# Mutational analysis of a nanobody designed against RimM

The target is ribosome maturation factor RimM from Lactobacillales.

Target sequence: MEYFDVGKIVNTQGLKGELRVQPITDFPDQRFKKGEKVTAFLKDGKTVELEVDGKRKHKNFVLIHFKGLDSINDVTFLKPSILKITREQQENLELDPDTYFYHEIIGLDVFKENGELVGTVKDIMELGPNDVWVVKRNNQPDLLLPKIDDVIKNVDLKNHKIIVDVLEGLE

Starting nanobody (VHH), numbered sequentially: EVQLVESGGGLVQPGRSLTLSCAASGFISSDDVMGWYRQAPGKQRELVAAIQGGYAGYADSVKGRFTISRDNAKNSIYLQMNSLRPEDTALYYCAAYLPSDPYQYWGQGTQVTVSS

This is the structural model for those sequences.
């Protein structure tokens, strides 16, 4: 069975079974949402199958709680470990038409609905309810576009382009 | 229609702190993206920090030194700038992007000068 790295358990947090996870995945919000299953690869080569039942952000890492592991004593053995998903899990995420890897979006050309080039995606900021796509423009300041249907109209990975709704003339 | 007015710029010594403010007029919700940009002489305007719904993001060059915040009651955002360096010298602009009107609004800028 083929596995892909999605995070690293680096420490425990508190007394109630939360673990500090350093994300490896482009999609930590989606990969670690409640109900997602991951496999921990322990240092001794053993594997443990886990189900996420809670997460929250903390500085540069994600705090994750796993179903049934409610005490620090239940989770101390998981540090250090690498969290992985199967090939099937990775392909299911890649087949969701509304889900994209950040590396697939960064570098795409951005066009208005009328075909006019706006710029190129240079970064994605992970902000609360929506990611914000940062678009580098020629001789203009970066444009911040929230990832919502009213703004991001179409993502065409095959043709390396994105269609957006952006009004010209106001600064 | 949104108008943005920056304040709090000035001359400050290296290693010191400064707080910028941006007051917005018009209808801005917590879902709107607001941010700070800066433009040093001879350089392009660059993103410094952005905030949406209480969540913040930072350029690598300012992480750990600058903090963006929002006060919804005052319809304002702030940029706390600590451990200022001469390379932080720039004209700082407030910006807002509204999902219902996908246009990016700009303030007129406030000058920050960091020198001995």
């Amino acid at each position: 069975m083929e596995y892909f790295d999605v995070g690293k358990i680096v420490n425990t947090q508190g007394l109630k079974g939360e673990l500090r996870v350093q994300p490896i995945t482009d999609f930590p919000d989606q990969r670690f949402k409640k109900g997602e299953k991951v496999t921990a690869f322990l240092k001794d080569g053993k594997t443990v199958e886990l189900e996420v039942d809670g997460k929250r952000k903390h500085k540069n890492f994600v705090l994750i709680h796993f179903k049934g592991l409610d005490s620090i004593n239940d989770v101390t053995f998981l540090k250090p470990s690498i969290l992985k998903i199967t090939r099937e899990q990775q392909e299911n995420l890649e087949l969701d038409p509304d889900t994209y890897f950040y590396h697939e979006i960064i570098g795409l050309d951005v066009f208005k609905e009328n075909g006019e080039l706006v710029g190129t995606v240079k970064d994605i900021m992970e902000l609360g309810p929506n990611d914000v796509w940062v678009v580098k423009r020629n001789n203009q300041p970066d444009l911040l576009l929230p990832k919502i249907d009213d703004v991001i109209k179409n993502v065409d990975l095959k043709n390396h382009k994105i269609i957006v709704d952006v009004l010209e003339g106001l600064e | 229609e949104v108008q943005l007015v920056e304040s709090g710029g000035g001359l400050v010594q290296p290693g010191r702190s400064l707080t910028l403010s941006c007051a917005a007029s018009g209808f801005i919700s917590s879902d709107d993206v607001m941010g700070w940009y800066r433009q040093a002489p001879g350089k392009q305007r660059e993103l410094v920090a952005a905030i949406q719904g209480g969540y913040a993001g930072y350029a690598d060059s300012v992480k750990g030194r600058f903090t963006i915040s929002r006060d919804n009651a005052k319809n304002s955002i702030y940029l706390q700038m600590n451990s200022l360096r001469p390379e932080d010298t720039a004209l700082y602009y407030c910006a807002a992007y509204l999902p219902s009107d996908p246009y990016q609004y700009w303030g007129q800028g406030t000058q920050v000068t960091v020198s001995s």

All structures and binding effects are computed predictions, not measurements.

## Step 1: p.Gln104His

Gln104 lies in the binder's CDR3 and has no assignable contacts, because the starting design does not dock reliably. p.Gln104His probably impairs binding. The variant also lacks a reliable pose, so no contact explains the decline. The starting design remains the template for further mutation.

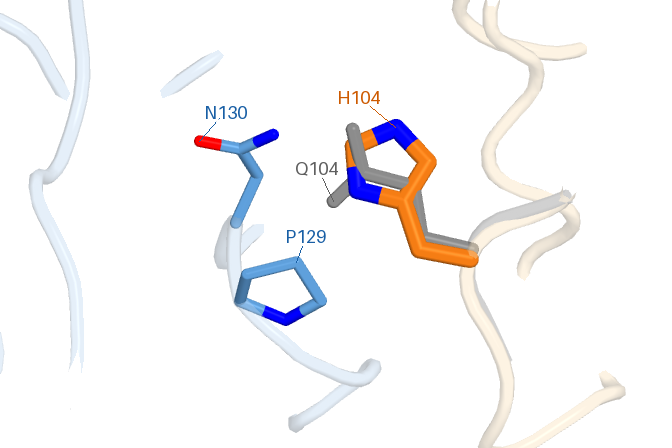
p.Gln104His near target Pro129 and Asn130 (blue), with the old side chain gray, the new one orange and the old binder laid onto the new pose. In every panel, a dashed line is a polar contact in that particular model; the text counts only contacts that most of the models share.

## Step 2: p.Pro102Lys

Lysine replaces CDR3 Pro102, which likewise has no defined contacts. The variant is thought to be better able to bind the target and becomes the template.

A defined pose emerges, with Lys102 against target Asp165, Val166 and Leu167. It forms a salt bridge with Asp165 and a backbone-to-backbone hydrogen bond with Leu167. Lysine plausibly supplies both a complementary charge and the backbone NH that proline lacks.

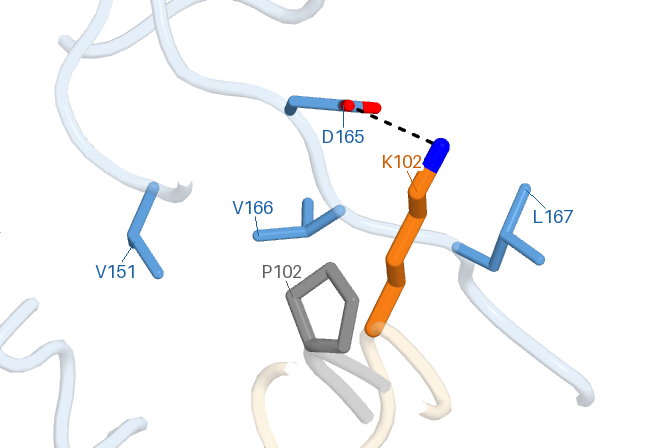
p.Pro102Lys with target Val151, Asp165, Val166 and Leu167.

## Step 3: p.Lys102Leu

Leucine replaces the lysine paired with target Asp165. The predicted outcome is a less stable complex, and the template keeps Lys102.

Leu102 preserves the packing and backbone hydrogen bond but cannot form the salt bridge, and binder Pro99 loses contact with target Val151. The charge therefore appears to add something beyond packing.

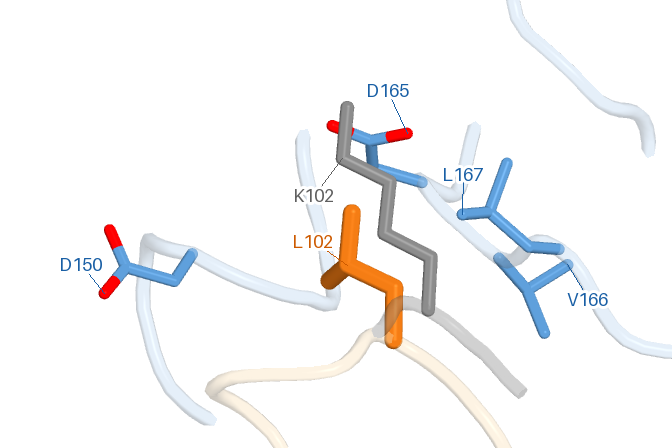
p.Lys102Leu with target Asp150, Asp165, Val166 and Leu167.

## Step 4: p.Ile51Val, p.Gln52Arg, p.Gly57Lys and p.Tyr97Lys

In CDR2, Ile51 and Gly57 graze target Leu127, while Gln52 hydrogen-bonds to Leu127 and Asn130. CDR3 Tyr97 rests on target Leu144, Leu145, Pro146 and Val166. Together, the mutations probably impair binding severely, and none is kept.

No reliable pose remains. Placing a charged Lys97 on a hydrophobic patch is a plausible cause, although this step does not isolate it.

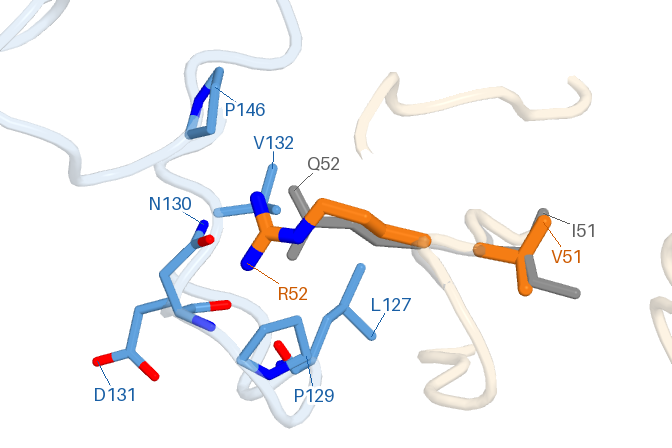
p.Gln52Arg and p.Ile51Val, laid onto the earlier pose, near target Leu127, Asn130 and Val132.

## Step 5: p.Tyr58Leu, p.Tyr97Asn, p.Pro99Ser and p.Tyr103Lys

CDR2 Tyr58 brushes target Met125. In CDR3, Tyr97 covers the hydrophobic patch, Pro99 meets target Ile148 and Val151, and Tyr103 lies against target Glu168 and Gly169. The variant is thought to be far less able to bind, so the template stands.

Its placement on the target is uncertain. Polar residues at binder positions 97 and 99 may cost nonpolar contact, but the individual effects cannot be separated.

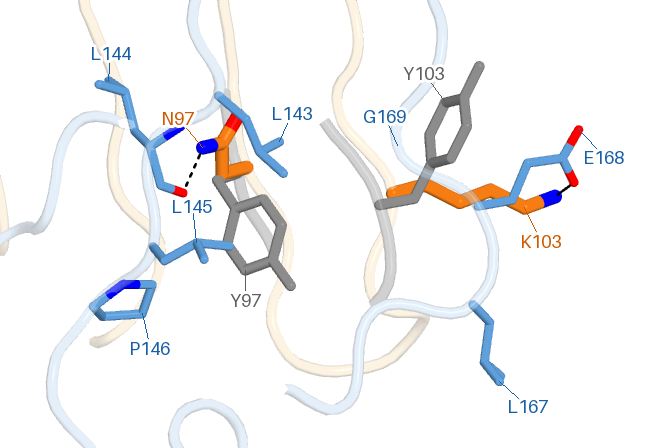
p.Tyr97Asn and p.Tyr103Lys with target Leu143 to Pro146 and Leu167 to Gly169.

## Step 6: p.Gln52Arg

Binder Gln52 lies against target Leu127 and hydrogen-bonds to its backbone, as well as to the backbone and side chain of Asn130. Arginine is predicted to leave the complex about as stable as before and is not adopted.

Arg52 contacts both residues and keeps the bonds to Asn130, but loses the one to Leu127. This mutation alone is thus unlikely to explain step 4.

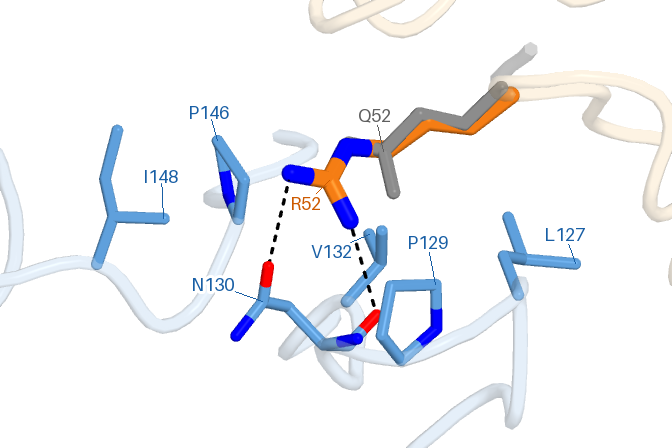
p.Gln52Arg with target Leu127, Pro129, Asn130 and Val132.

## Step 7: p.Lys102Ile

Isoleucine replaces Lys102, which runs alongside target Asp165 to Leu167. p.Lys102Ile probably impairs binding greatly, and lysine stays.

The variant has no dependable pose. Charge loss cannot be the whole reason, since the leucine variant still docks. Isoleucine's β-branch may also hinder the backbone pairing with target Leu167.

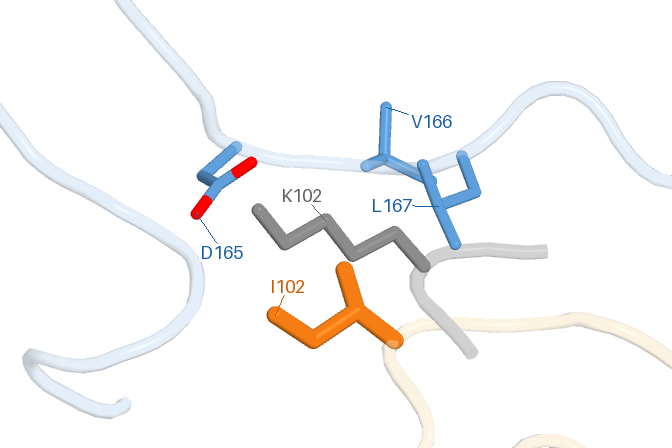
p.Lys102Ile with target Asp165, Val166 and Leu167.

## Step 8: p.Tyr58Leu, p.Tyr97Glu, p.Tyr103Phe and p.Gln104Asn

The three binder tyrosines sit by target Met125, the hydrophobic patch and Glu168, respectively. Gln104 contacts target Leu143 and hydrogen-bonds to the backbone of Asp142 and Leu144. The combination is thought to leave the binder much less able to bind and is discarded.

Docking becomes unreliable. Burying Glu97 may be costly, and the shorter Asn104 may not reach the target backbone, though neither is tested alone.

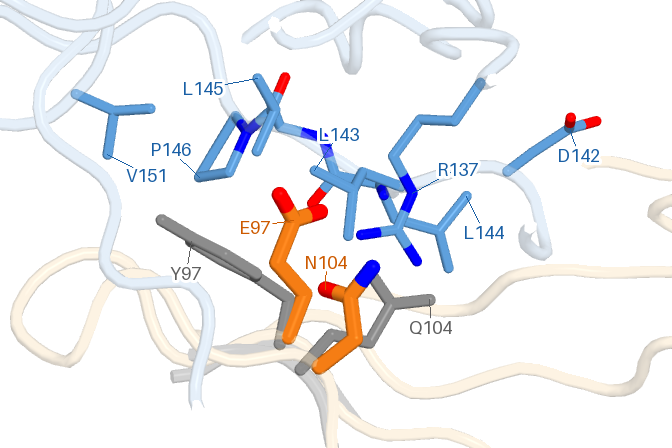
p.Tyr97Glu and p.Gln104Asn, laid onto the earlier pose, near target Asp142 to Pro146 and Val151.

## Step 9: p.Ala50Met

CDR2 Ala50 sits against target Met125. In the model, methionine destabilizes the complex, so the template retains alanine.

Met50 additionally reaches target Leu127, Val132 and Leu144. However, binder Gln52 loses its packing against Leu127 and its bonds to the target backbone. The added bulk seems to gain contact at its neighbour's expense.

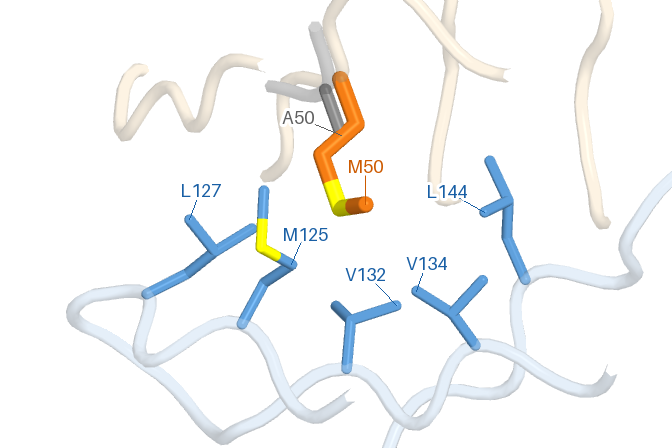
p.Ala50Met with target Met125, Leu127, Val132, Val134 and Leu144.

## Step 10: p.Val33Gly, p.Tyr58Leu, p.Tyr97Leu and p.Asp101Ser

CDR1 Val33 contacts target Val132 and shares Leu144 and Pro146 with binder Tyr97. Tyr58 and CDR3 Asp101 only skim target Met125 and Leu167, respectively. These mutations probably weaken binding sharply and are not carried forward.

No clear pose is found. Shrinking binder residues 33 and 97 together may leave their shared hydrophobic surface poorly covered.

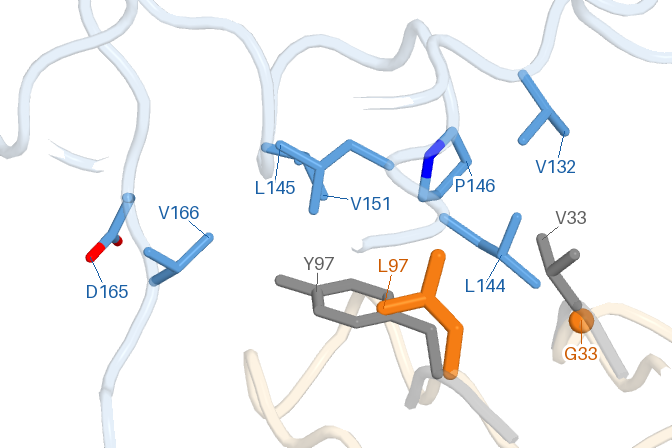
p.Tyr97Leu and p.Val33Gly, laid onto the earlier pose, near target Val132, Leu144, Pro146 and Val166.

## Step 11: p.Gln104Trp

Tryptophan replaces the glutamine bonded to the backbone of target Asp142 and Leu144. The variant is thought to be far less able to bind, and the template is unchanged.

The binder no longer docks convincingly. A bulky indole probably cannot fit where the slim amide sits or reproduce its ability to both donate and accept hydrogen bonds.

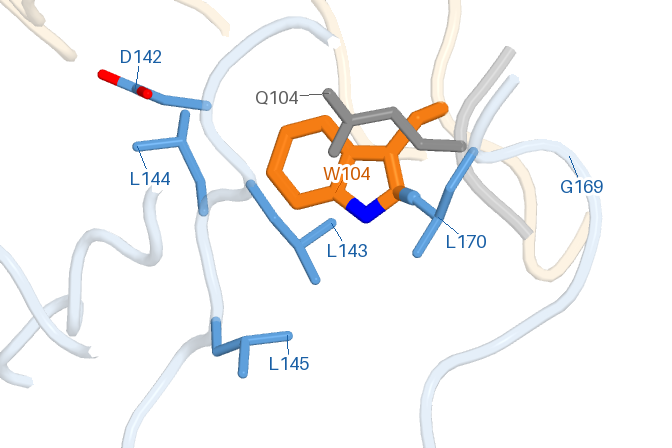
p.Gln104Trp with target Asp142 to Leu145, Gly169 and Leu170.

## Step 12: p.Tyr97Phe

This mutation removes the hydroxyl from the ring lying on target Leu144, Leu145, Pro146 and Val166. The predicted outcome is a much more stable complex, and the variant becomes the template.

Phe97 keeps those contacts and adds target Val151, although binder Lys102 loses its packing against Leu167. The patch likely favors a ring with no polar group to desolvate. This fits the poor predictions for combinations containing Lys97, Asn97 or Glu97.

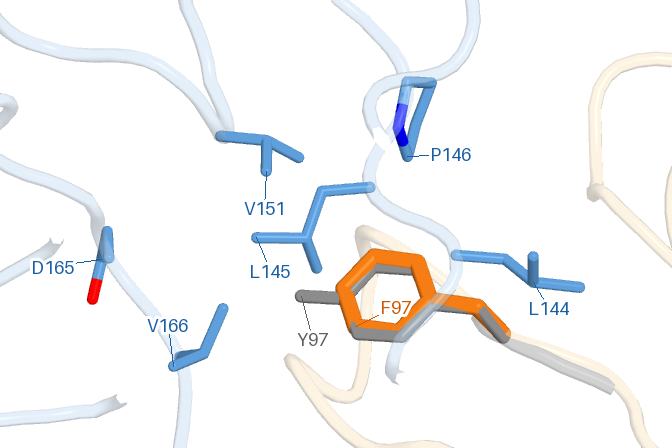
p.Tyr97Phe with target Leu144 to Pro146, Val151 and Val166.

## Step 13: p.Ala50Trp, p.Tyr55Leu, p.Phe97Leu and p.Tyr103Ile

Binder Ala50 and Tyr103 now touch the target only lightly. CDR2 Tyr55 lies on target Leu127 and Gly128, and Phe97 fills the hydrophobic patch. The set probably impairs binding severely and is rejected.

The binder adopts a different pose: Trp50 takes over much of the patch, Leu97 moves to the surface around target Met125, Leu55 meets target Leu143 and Glu168, and Ile103 has no consistent partner. Relocating the large aromatic side chain may drive this rearrangement.

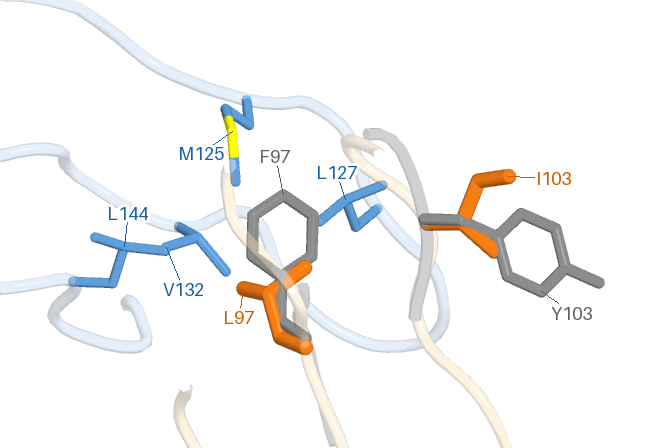
p.Phe97Leu and p.Tyr103Ile, with the old binder laid onto the new pose and target Met125, Leu127, Val132 and Leu144 drawn.

## Step 14: p.Gln52Ile, p.Tyr55Gly, p.Asp101Thr and p.Tyr103Arg

Gln52 hydrogen-bonds to target Leu127 and Asn130, Tyr55 covers target Leu127 and Gly128, and Asp101 and Tyr103 graze target Leu167. The variant is thought to be better able to bind, and all four mutations enter the template.

Ile52 exchanges the hydrogen bonds for nonpolar contact with target Leu127 and Val132, and Arg103 settles against target Leu167. Gly55 and Thr101 make only marginal contact. Binder Asp31 and Phe97 gain target Ile148 and Leu143, respectively. Better hydrophobic fit may explain the gain, but no single mutation can be credited.

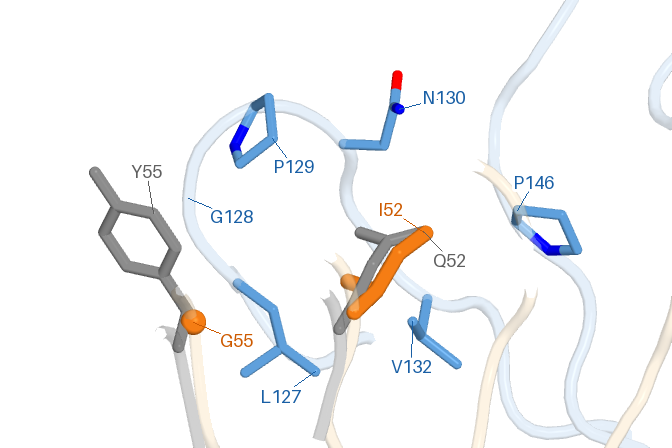
p.Gln52Ile and p.Tyr55Gly with target Leu127 to Asn130 and Val132.

## Step 15: p.Ile52Leu, p.Tyr58Glu, p.Pro99Glu and p.Arg103Pro

Ile52 contacts target Leu127 and Val132, Tyr58 brushes target Met125, Pro99 meets target Ile148 and Val151, and Arg103 rests on target Leu167. The computed outcome is strong destabilization of the complex, so the template stands.

Leu52 keeps its partners and adds target Asn130, while Glu58 and Pro103 touch only lightly. Glu99 loses Val151 and approaches target Asp150. Binder Asp31 and Leu47 lose target Ile148 and Met125, respectively, and Gln104 loses its bond to target Asp142. Repulsion between Glu99 and Asp150 and a proline-constrained CDR3 may both contribute.

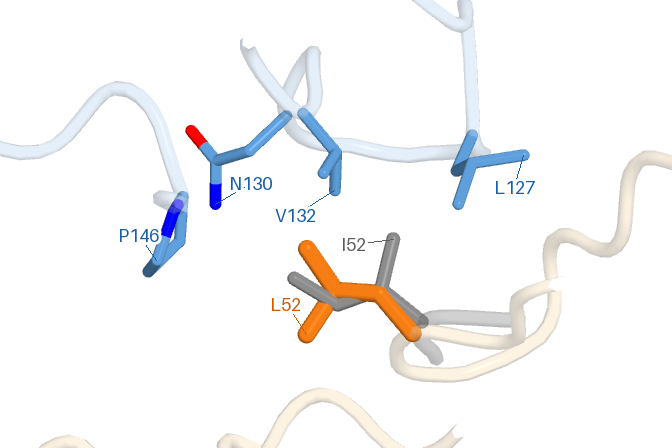
p.Ile52Leu with target Leu127, Asn130, Val132 and Pro146.

## Step 16: p.Gly55Lys

CDR2 Gly55 makes glancing contact with target Leu127. p.Gly55Lys probably makes little difference to binding and is not adopted.

Lys55 lies against Leu127, and binder Ala50 gains contact with target Met125. Extra packing here seems to add little, perhaps because the position is peripheral.

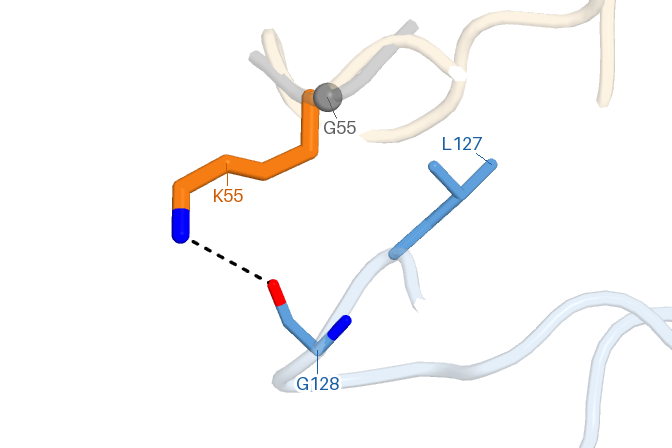
p.Gly55Lys with target Leu127 and Gly128.

## Final design and target preferences

The best design is the template from step 14: EVQLVESGGGLVQPGRSLTLSCAASGFISSDDVMGWYRQAPGKQRELVAAIIGGGAGYADSVKGRFTISRDNAKNSIYLQMNSLRPEDTALYYCAAFLPSTKRQYWGQGTQVTVSS

It carries p.Gln52Ile, p.Tyr55Gly, p.Tyr97Phe, p.Asp101Thr, p.Pro102Lys and p.Tyr103Arg. It is predicted to bind far better than the starting design, through a confidently modelled interface.

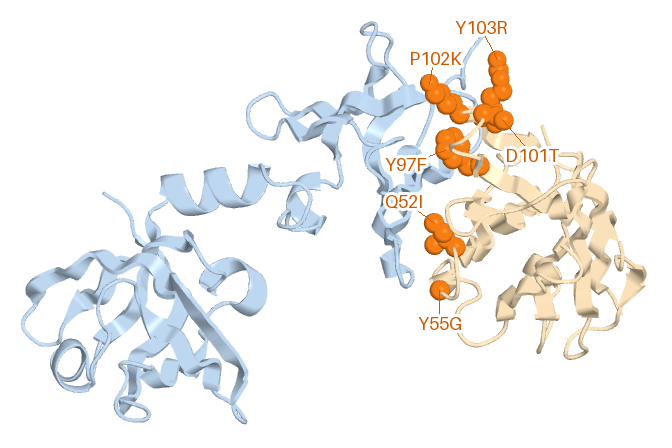
The final complex, with the target pale blue, the binder pale orange and side chains that differ from the start as orange spheres.

The predictions favor a binder that covers RimM's hydrophobic strands with nonpolar side chains. Phe97 is central, lying on target Leu143 to Pro146, Val151 and Val166, with binder Val33, Ile52 and Pro99 extending the coverage. The framework also takes part: Leu47 contacts target Met125, Val134 and Leu144, while Tyr37, Arg45 and Trp106 gather around target Pro141.

The favored polar residues have specific partners. Lys102 offers a positive charge to target Asp165 and pairs its backbone with Leu167. The Gln104 amide bonds to the target backbone at Asp142 and Leu144, and binder Tyr37 also bonds at Asp142. Binder positions 52 and 55 appear more tolerant of change.

The predictions disfavor proline, leucine or isoleucine at binder position 102, histidine or tryptophan at 104, and added bulk at 50. On the weaker evidence of combined mutations, they also disfavor polar, charged or smaller side chains at 97, and an acidic residue at 99 near target Asp150.